Our starting design was an antibody Fv set against the histidine triad nucleotide-binding protein of Entamoeba histolytica.

Target: MADSCIFCKIAQKQIPSTIVYEDDEIFAFKDINPIAPIHILVIPKQHIASLNEITEENEAFIGKVLYKVSLIGKKECPEGYRVVNNIGEDAGQTVKHIHFHILGGKKLAWDKL

Starting design: VH: QVQLVQSGAEVKKPGASVKVSCKAFGYTLTDYTMHWVRQAPGQGLEWVGWIRPGLGVTNYAQKFQGRVTMTRDTSISTAYMELSRLRSDDTAVYYCARNHDEILLGAIWGQGTMVTVSS VL: DIQMTQSPSSVSASVGDRVTIACRASESVGGFLNWYQQRPGKAPQLLIYAAKLLQSGVPSRFSGSGSGTDFTLTINSLQPEDFATYYCQQNKNGPWTFGGGTKLEIK

A model of the two together, with the target as the first chain:
Amino acid sequence: MADSCIFCKIAQKQIPSTIVYEDDEIFAFKDINPIAPIHILVIPKQHIASLNEITEENEAFIGKVLYKVSLIGKKECPEGYRVVNNIGEDAGQTVKHIHFHILGGKKLAWDKL
Amino acid sequence: QVQLVQSGAEVKKPGASVKVSCKAFGYTLTDYTMHWVRQAPGQGLEWVGWIRPGLGVTNYAQKFQGRVTMTRDTSISTAYMELSRLRSDDTAVYYCARNHDEILLGAIWGQGTMVTVSS
Amino acid sequence: DIQMTQSPSSVSASVGDRVTIACRASESVGGFLNWYQQRPGKAPQLLIYAAKLLQSGVPSRFSGSGSGTDFTLTINSLQPEDFATYYCQQNKNGPWTFGGGTKLEIK
């Protein structure tokens, strides 16, 4: 895990978070400034900067992460949810550690991204 | 480098409204939450609310609900706070502050805008 | 709302002294506790986040400790630029709430 990465520090519990789910491979926690009634961030504990860093060597791992995103999304948002992953500056990625947003708990406008 | 520059001091009468601006330099306004915090003369800090400037989602302290509106104009990288039905106890310095990242509180503050409400 | 209580409200100290400032939350905030420094006539500046982590550029003479409801800011070997007002602030639950401040004055 990178020492300067905020999400690595959260996964190591050096920075507090409101934990939604945790296992050996992933860490899920609430966004502190939610844009929807449910706003959860799901991260791999392993430091991977973005989806651009995924190779054939770790493609199965990211599949496991997305499976866990679906389990959390179904549990927290039974009426439906949106999954967002931002890559790069134009997409607004400010933390260089893969994170999936789970948004739900209300009707989400399709044209409001 | 990263900087928040606020509009100048305002003098208002009770019952009026004030709109304070906060222009962002050195970063993309829509990437971070903007908080508004006020400080009455000789007093401590009081949180007013936040806006996520991308979608315009807001959250206001209950004390200000119904009197405060937070907006932004992304084309000029500027956030706004408007407070209506002013009264003398709204006299304060109003600060904008950007969070450090998605999970940390504000490390970047504007210089403050003095709003004086007097008869 | 979570109420934050600071003590003392003011303290007089000399350059080189060690000063401690206490902050107590009305309910547990875990490690969701930040410290700000405000020099006269200036905006607050983030000093410590997550109860004990120093913000970039903050001198190592500053340290934070505590968890749950009781927190301490410590300043070792005070410097002339450290005479300011210090605020704790919780970010576990919105809205932000701040302590009443501790004014650190030169003796």
């Amino acid at each position: 895990m990178a020492d300067s990465c905020i999400f690595c520090k959260i996964a190591q519990k050096q920075i507090p978070s409101t934990i939604v789910y945790e296992d050996d491979e992933i860490f899920a926690f609430k966004d502190i400034n939610p844009i929807a009634p449910i706003h959860i961030l799901v991260i791999p504990k392993q430091h991977i900067a973005s989806l651009n860093e995924i190779t054939e060597e770790n493609e199965a791992f990211i599949g496991k992460v997305l499976y866990k995103v679906s389990l959390i999304g179904k549990k927290e948002c039974p009426e439906g949810y949106r999954v967002v992953n931002n890559i790069g500056e134009d997409a607004g990625q400010t933390v260089k550690h893969i994170h999936f947003h789970i948004l739900g708990g209300k009707k989400l406008a399709w044209d409001k991204l | 480098q990263v900087q928040l520059v606020q509009s100048g001091a305002e003098v208002k009468k009770p019952g009026a409204s004030v709109k304070v601006s906060c222009k962002a330099f050195g970063y993309t306004l829509t990437d971070y939450t903007m908080h508004w915090v006020r400080q009455a003369p000789g007093q401590g800090l009081e949180w007013v609310g936040w806006i996520r400037p991308g979608l315009g989602v807001t959250n206001y302290a209950q004390k200000f609900q119904g009197r405060v509106t937070m907006t932004r104009d992304t084309s000029i990288s500027t956030a706004y706070m408007e407070l209506s039905r002013l009264r003398s106890d709204d006299t304060a310095v109003y600060y904008c502050a950007r969070n450090h990242d998605e999970i940390l509180l504000g490390a970047i503050w504007g210089q403050g805008t003095m709003v004086t409400v007097s008869s | 709302d979570i109420q934050m209580t600071q003590s003392p409200s003011s303290v007089s100290a000399s350059v080189g002294d060690r000063v401690t400032i206490a902050c107590r939350a009305s309910e547990s905030v875990g490690g969701f506790l930040n410290w700000y420094q405000q020099r006269p006539g200036k905006a607050p500046q983030l000093l410590i986040y997550a109860a004990k982590l120093l913000q970039s550029g903050v001198p190592s003479r500053f340290s934070g400790s505590g968890s749950g409801t009781d927190f301490t800011l410590t300043i070792n070997s005070l410097q002339p630029e450290d005479f300011a007002t210090y605020y704790c602030q919780q970010n576990k639950n919105g809205p932000w709430t701040f302590g009443g401040g501790t004014k650190l004055e030169i003796k």

Binder residues are marked heavy or light and numbered sequentially along each chain; unmarked residues are the target's. Heavy T33, W50, R52 and V57 gathered around the target loop from D31 to I35. Heavy CDR3 reached toward target I6 and I10, while the light chain lay along target I15 to S17. Every structure here was modeled, so each effect on binding is a prediction, not a measurement.

The first mutant combined heavy D31Y, H35L and V57I, where the original residues had touched target T94, N33 (faintly) and I35, respectively. Predicted binding was essentially unchanged, and the start remained the current lead. The tyrosine hydrogen-bonded to the backbone of target E89 and D90, a gain perhaps offset by lost packing around N33.

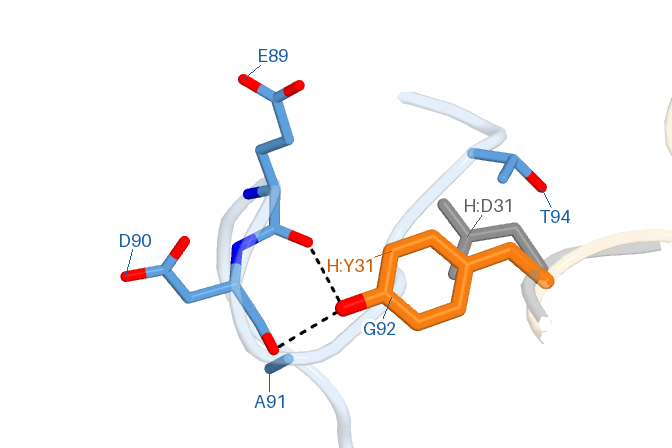
Heavy D31Y near target E89, D90 and G92, with the old side chain gray, the new one orange and the target blue. These views use one predicted model apiece and draw its polar contacts as dashes; the discussion ignores those that don't recur across predictions.

Next came heavy G54S and N99Q with light N91Y. The glycine had no steady contact, and the asparagines grazed target N33 and I32, respectively. Predicted binding improved, making this the current lead. The longer glutamine hydrogen-bonded to target N33, a plausible contribution, though no change was isolated.

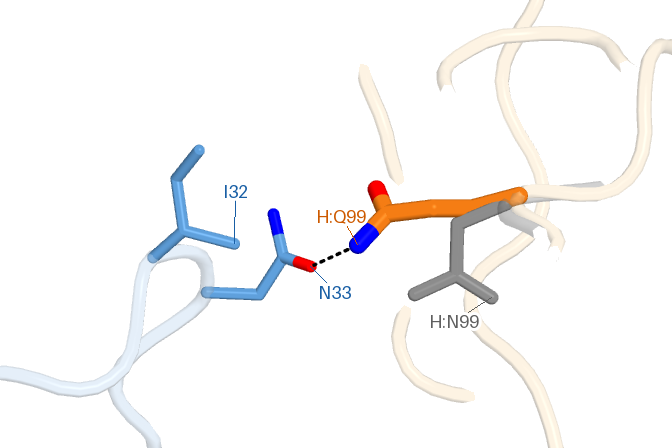
Heavy N99Q beside target I32 and N33.

Heavy W50Q and D101L with light W96L replaced tryptophans resting on target N33 and I32, and an aspartate brushing I6 and V95. Predicted binding was greatly reduced. Heavy L101 settled against target I6, but neither tryptophan's smaller replacement packed against the loop, which probably mattered more.

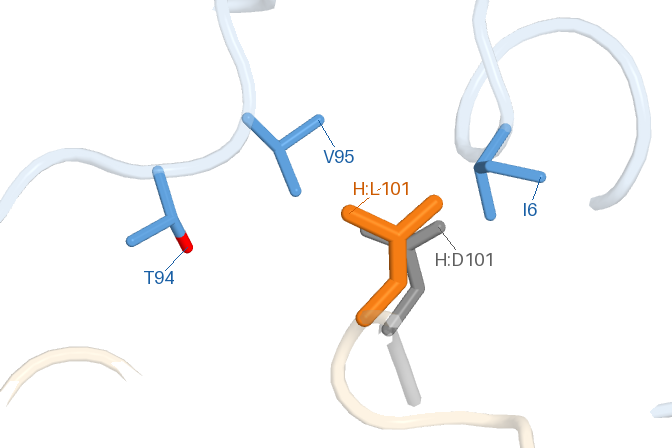
Heavy D101L near target I6, T94 and V95.

Another mutant joined heavy T30S to light Y91N and K92Y. Only the old tyrosine had reached the target, skimming P16 and I32. This was a far poorer predicted binder. It could not be placed reliably on the target, leaving no contacts to interpret.

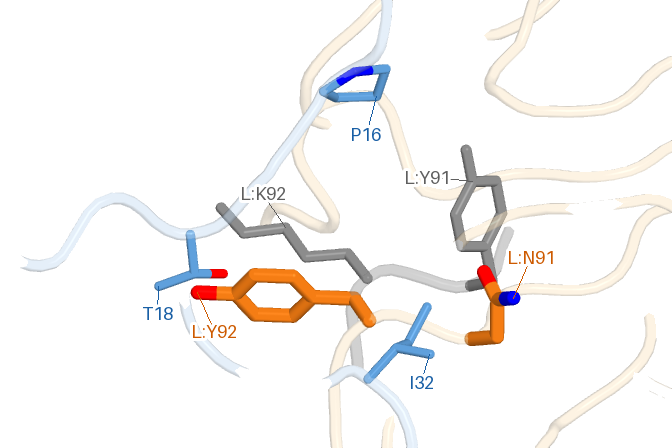
Light Y91N and K92Y with target P16, T18 and I32.

Light L53F altered a leucine lying against target I15. Predicted binding stayed about level. The ring covered target Q14 too, but light Y49 lost its packing on I15, suggesting an even trade.

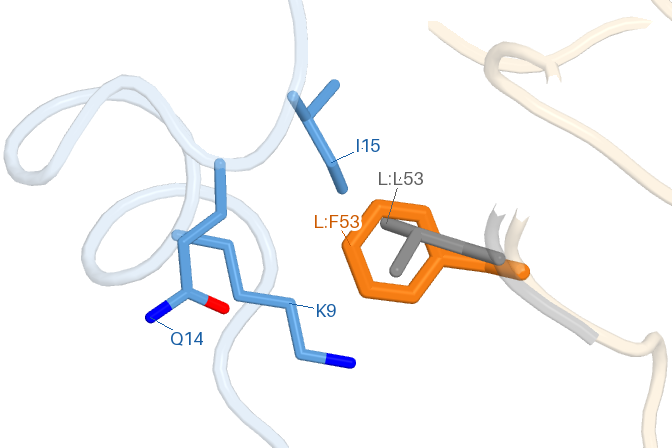
Light L53F beside target K9, Q14 and I15.

Light Y91N and K92Y then appeared with heavy H100Y. Again, only light Y91 had touched the target, faintly, at P16 and I32. Predicted binding was sharply reduced. Light N91 and Y92 merely grazed target I32 and T18. Two large losses sharing this pair implicated it, without separating its members.

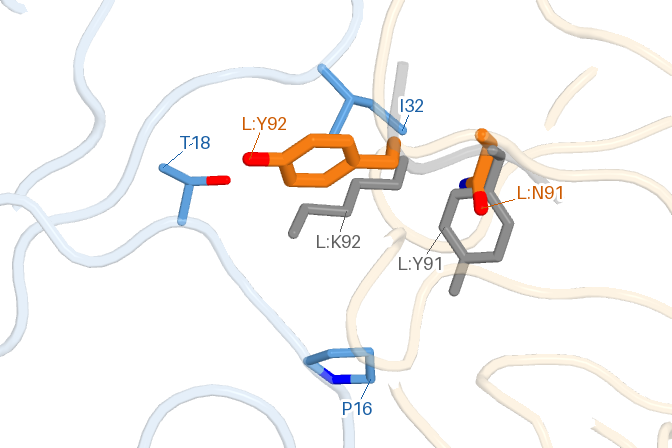
Light Y91N and K92Y near target P16, T18 and I32.

Heavy T33P replaced a threonine that both packed against and hydrogen-bonded to target N33. The mutant was a better predicted binder and became the current lead. Proline kept only the packing, so contacts did not explain the gain; its ring may have steadied heavy CDR1.

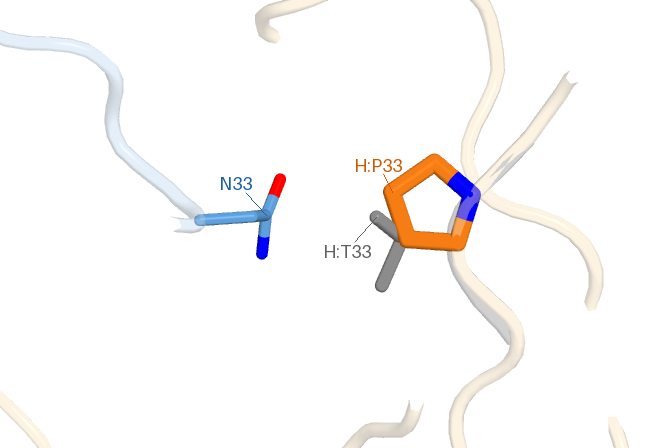
Heavy T33P beside target N33.

Heavy D31N neutralized an aspartate resting on target T94. Predicted binding was little changed. The amide hydrogen-bonded to the backbone of target E89 and added packing on G92, perhaps gaining little over its bonds to water.

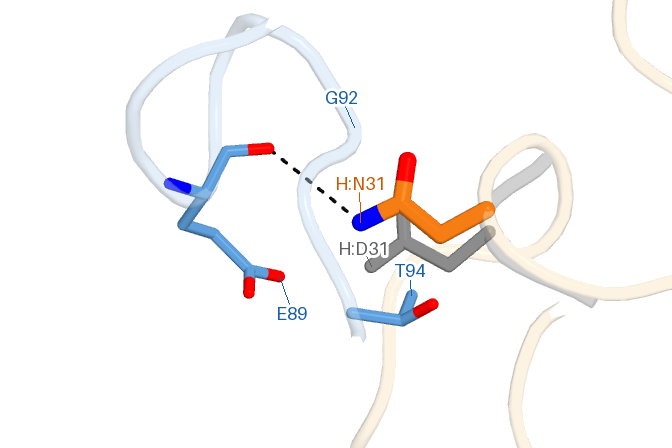
Heavy D31N near target E89, G92 and T94.

Heavy R52Y and D101E came with light N93D. The arginine had formed a salt bridge to target D31, bonded to the N33 backbone and packed against N33 and I35. The aspartate had touched target I6, and the asparagine nothing steadily. The result was a much poorer predicted binder. Glutamate kept the I6 contact, but tyrosine retained only I35, pointing to the arginine's lost polar bonds.

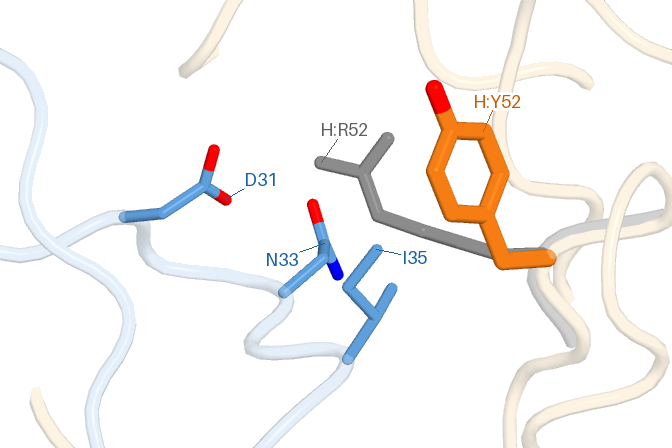
Heavy R52Y beside target D31, N33 and I35.

Heavy D31N returned, at the T94 contact, alongside heavy L104G and light V29I, two sites without steady target contact. Predicted binding improved, and all three entered the current lead. Heavy N31 and T28 hydrogen-bonded to target E89, and heavy E102 to the I32 backbone. Since heavy D31N alone had been neutral, its companions probably mattered, perhaps through glycine letting heavy CDR3 adjust.

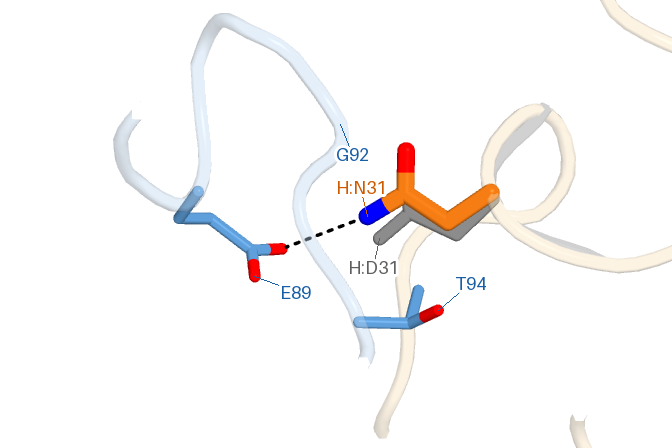
Heavy D31N with target E89, G92 and T94.

Heavy R52F changed only the arginine engaging target D31, N33 and I35. Predicted binding was reduced. Phenylalanine just brushed I35, and its inability to form the salt bridge or backbone hydrogen bond was the likely cause.

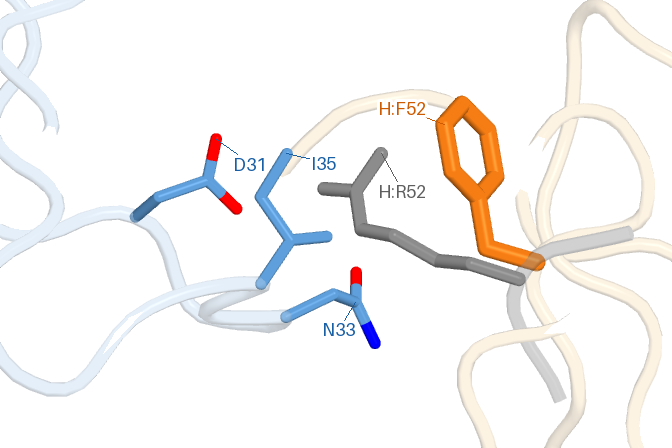
Heavy R52F near target D31, N33 and I35.

Then came heavy D101E and G106L with light P95R. Only the aspartate had steady contacts, packing against target I6 and V95 and hydrogen-bonding to T94. This better predicted binder became the current lead. Glutamate kept just V95, and the other two new residues made no steady contact, so the interface offered no clear explanation.

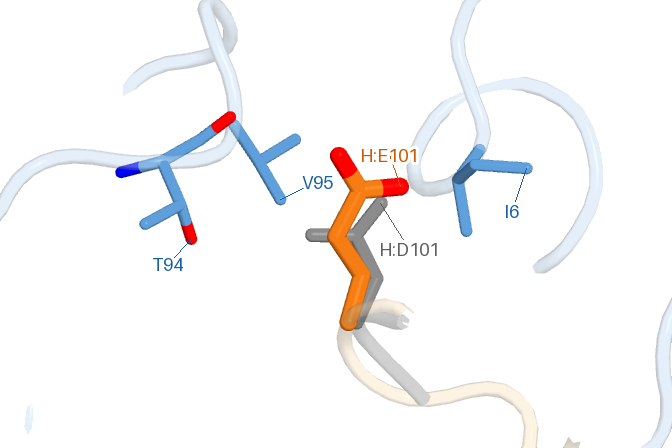
Heavy D101E beside target I6, T94 and V95.

Heavy P33T, R52K and Q99N altered three residues holding target N33, the arginine also reaching D31 and I35. Predicted binding was greatly reduced. Lysine and asparagine preserved the hydrogen bonds to N33, but the salt bridge vanished and threonine made only slight contact. Positive charge alone apparently did not ensure a bridge to D31.

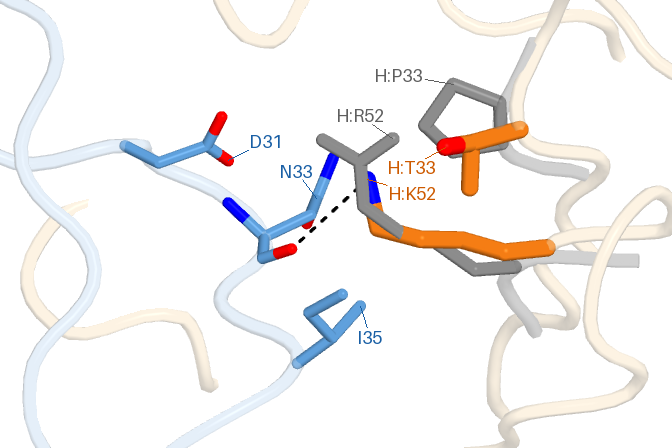
Heavy R52K and P33T near target D31, N33 and I35.

Heavy E101D and E102G were combined with light G30N, a site without steady contact. Heavy E101 had touched target V95; heavy E102 had packed against F7 and L41 and bonded to the I32 backbone, close to the negative D31. Predicted binding was about the same. Aspartate bonded to target T94, asparagine grazed P16, and glycine barely reached its neighbors. Relief from charge repulsion may have balanced the lost contacts.

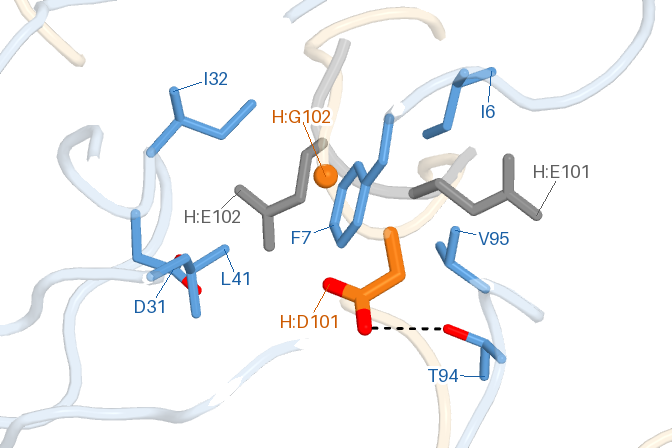
Heavy E102G and E101D among target F7, D31, I32, L41, T94 and V95.

Heavy P33T and E101D with light R95P restored three starting residues. The outgoing proline had touched target N33, the glutamate V95, and the arginine nothing steadily. This was a poorer predicted binder. Threonine still packed against N33, and aspartate bonded to T94. Losing heavy P33 was a plausible cause, given its earlier effect alone, though the others could have contributed.

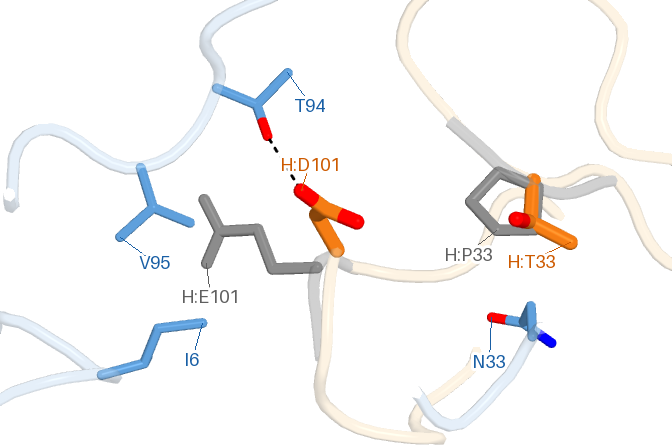
Heavy E101D and P33T with target I6, N33, T94 and V95.

Heavy N31Y and E102I came with light L53W. The asparagine had engaged target E89, G92 and T94, and the glutamate F7, I32 and L41, while the leucine skimmed Q14 and I15. Predicted binding hardly moved. Tyrosine bonded to the E89 and D90 backbone, isoleucine met I6 and F7, and tryptophan engaged K9 and Q14. Contacts lost elsewhere, at E89, V95 and I15, may have canceled these gains.

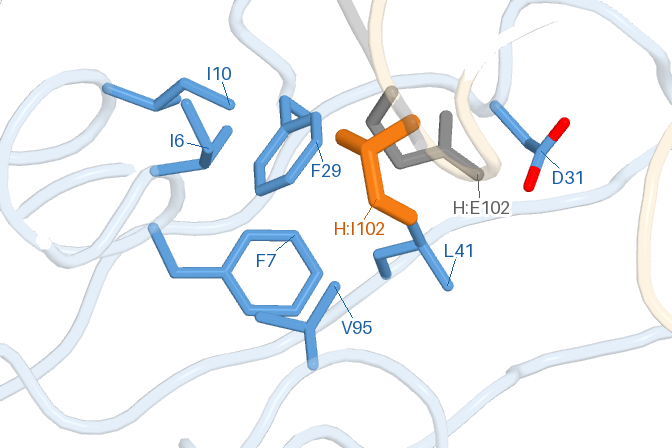
Heavy E102I among target I6, F7, D31 and L41.

Heavy W50S, R52Y and E101W replaced the tryptophan on target N33 and P34, the arginine bridging to D31, and the glutamate on V95. Predicted binding was severely reduced. Serine had no steady contact, tyrosine held only I35, and the new tryptophan brushed the loop and T94, apparently too little to compensate.

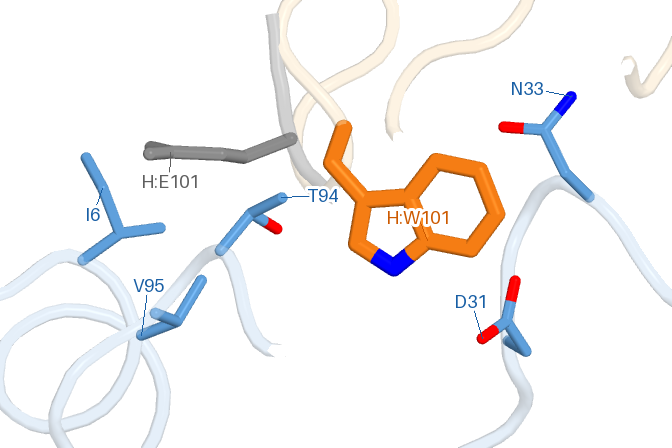
Heavy E101W near target D31, N33, T94 and V95.

Heavy R52Y was also made alone, replacing the arginine at target D31, N33 and I35. It gave a poorer predicted binder. Tyrosine lay against N33 without the salt bridge or backbone bond, again suggesting that an aromatic ring could not do arginine's job.

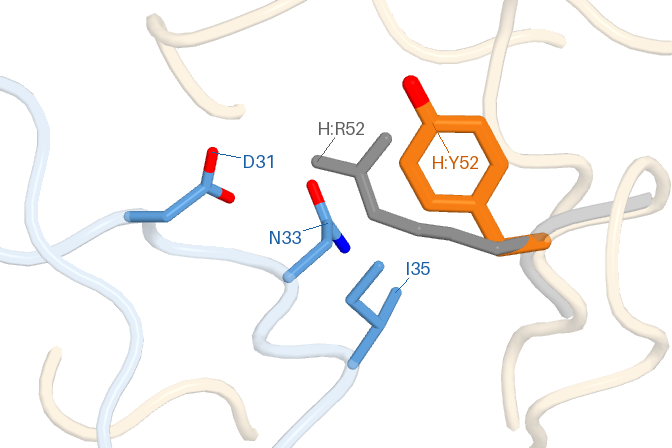
Heavy R52Y with target D31, N33 and I35.

Heavy L29F, H100E and E102G changed two residues without steady contacts and the glutamate at target F7, I32 and L41. Predicted binding was essentially unchanged. The first two sites stayed uninvolved, and glycine made only faint contacts, perhaps again trading packing for less repulsion from target D31.

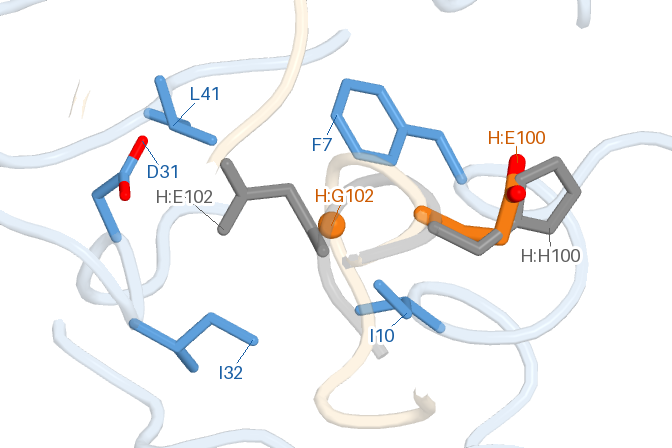
Heavy E102G and H100E with target F7, I10, D31, I32 and L41.

The best design overall was therefore the mutant that added heavy D101E and G106L and light P95R. It also carried heavy D31N, T33P, G54S, N99Q and L104G, and light V29I and N91Y. It was a far better predicted binder than the start, with a confidently modeled interface.

Final design: VH: QVQLVQSGAEVKKPGASVKVSCKAFGYTLTNYPMHWVRQAPGQGLEWVGWIRPSLGVTNYAQKFQGRVTMTRDTSISTAYMELSRLRSDDTAVYYCARQHEEIGLLAIWGQGTMVTVSS VL: DIQMTQSPSSVSASVGDRVTIACRASESIGGFLNWYQQRPGKAPQLLIYAAKLLQSGVPSRFSGSGSGTDFTLTINSLQPEDFATYYCQQYKNGRWTFGGGTKLEIK

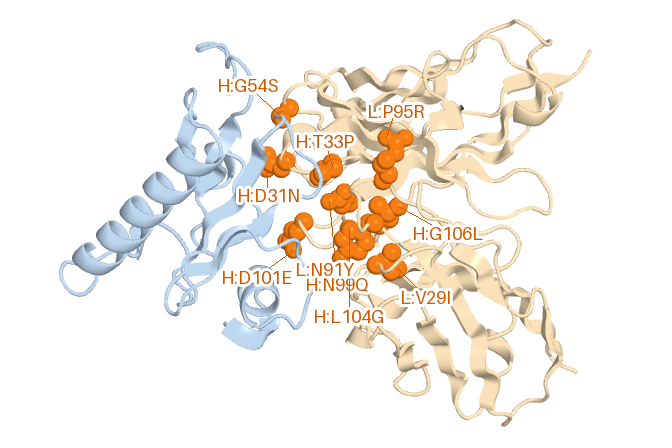
The final complex, with the target pale blue, the binder pale orange and side chains that differ from the start as orange spheres.

So what did this target want? Above all, the predictions favored a close grip on its D31 to I35 loop. That meant arginine at heavy 52 for the salt bridge and backbone bond, and proline at heavy 33 against target N33, both supported by single changes. Grouped changes also pointed to glutamine at heavy 99 to bond with N33, tryptophan at heavy 50 over N33 and P34, and aromatic rings at light 91 and 96 against I32.

Around that core, heavy N31 met target E89, G92 and T94, while heavy I103 and light F32, Y49 and A50 covered the largely nonpolar surface at I6 and I15 to S17. Heavy 31, heavy 102 and light 53 tolerated varied side chains, and extra contacts there did not ensure better predicted binding. The predictions argued against replacing heavy R52, shrinking the tryptophans beside the loop, or pairing light Y91N with K92Y.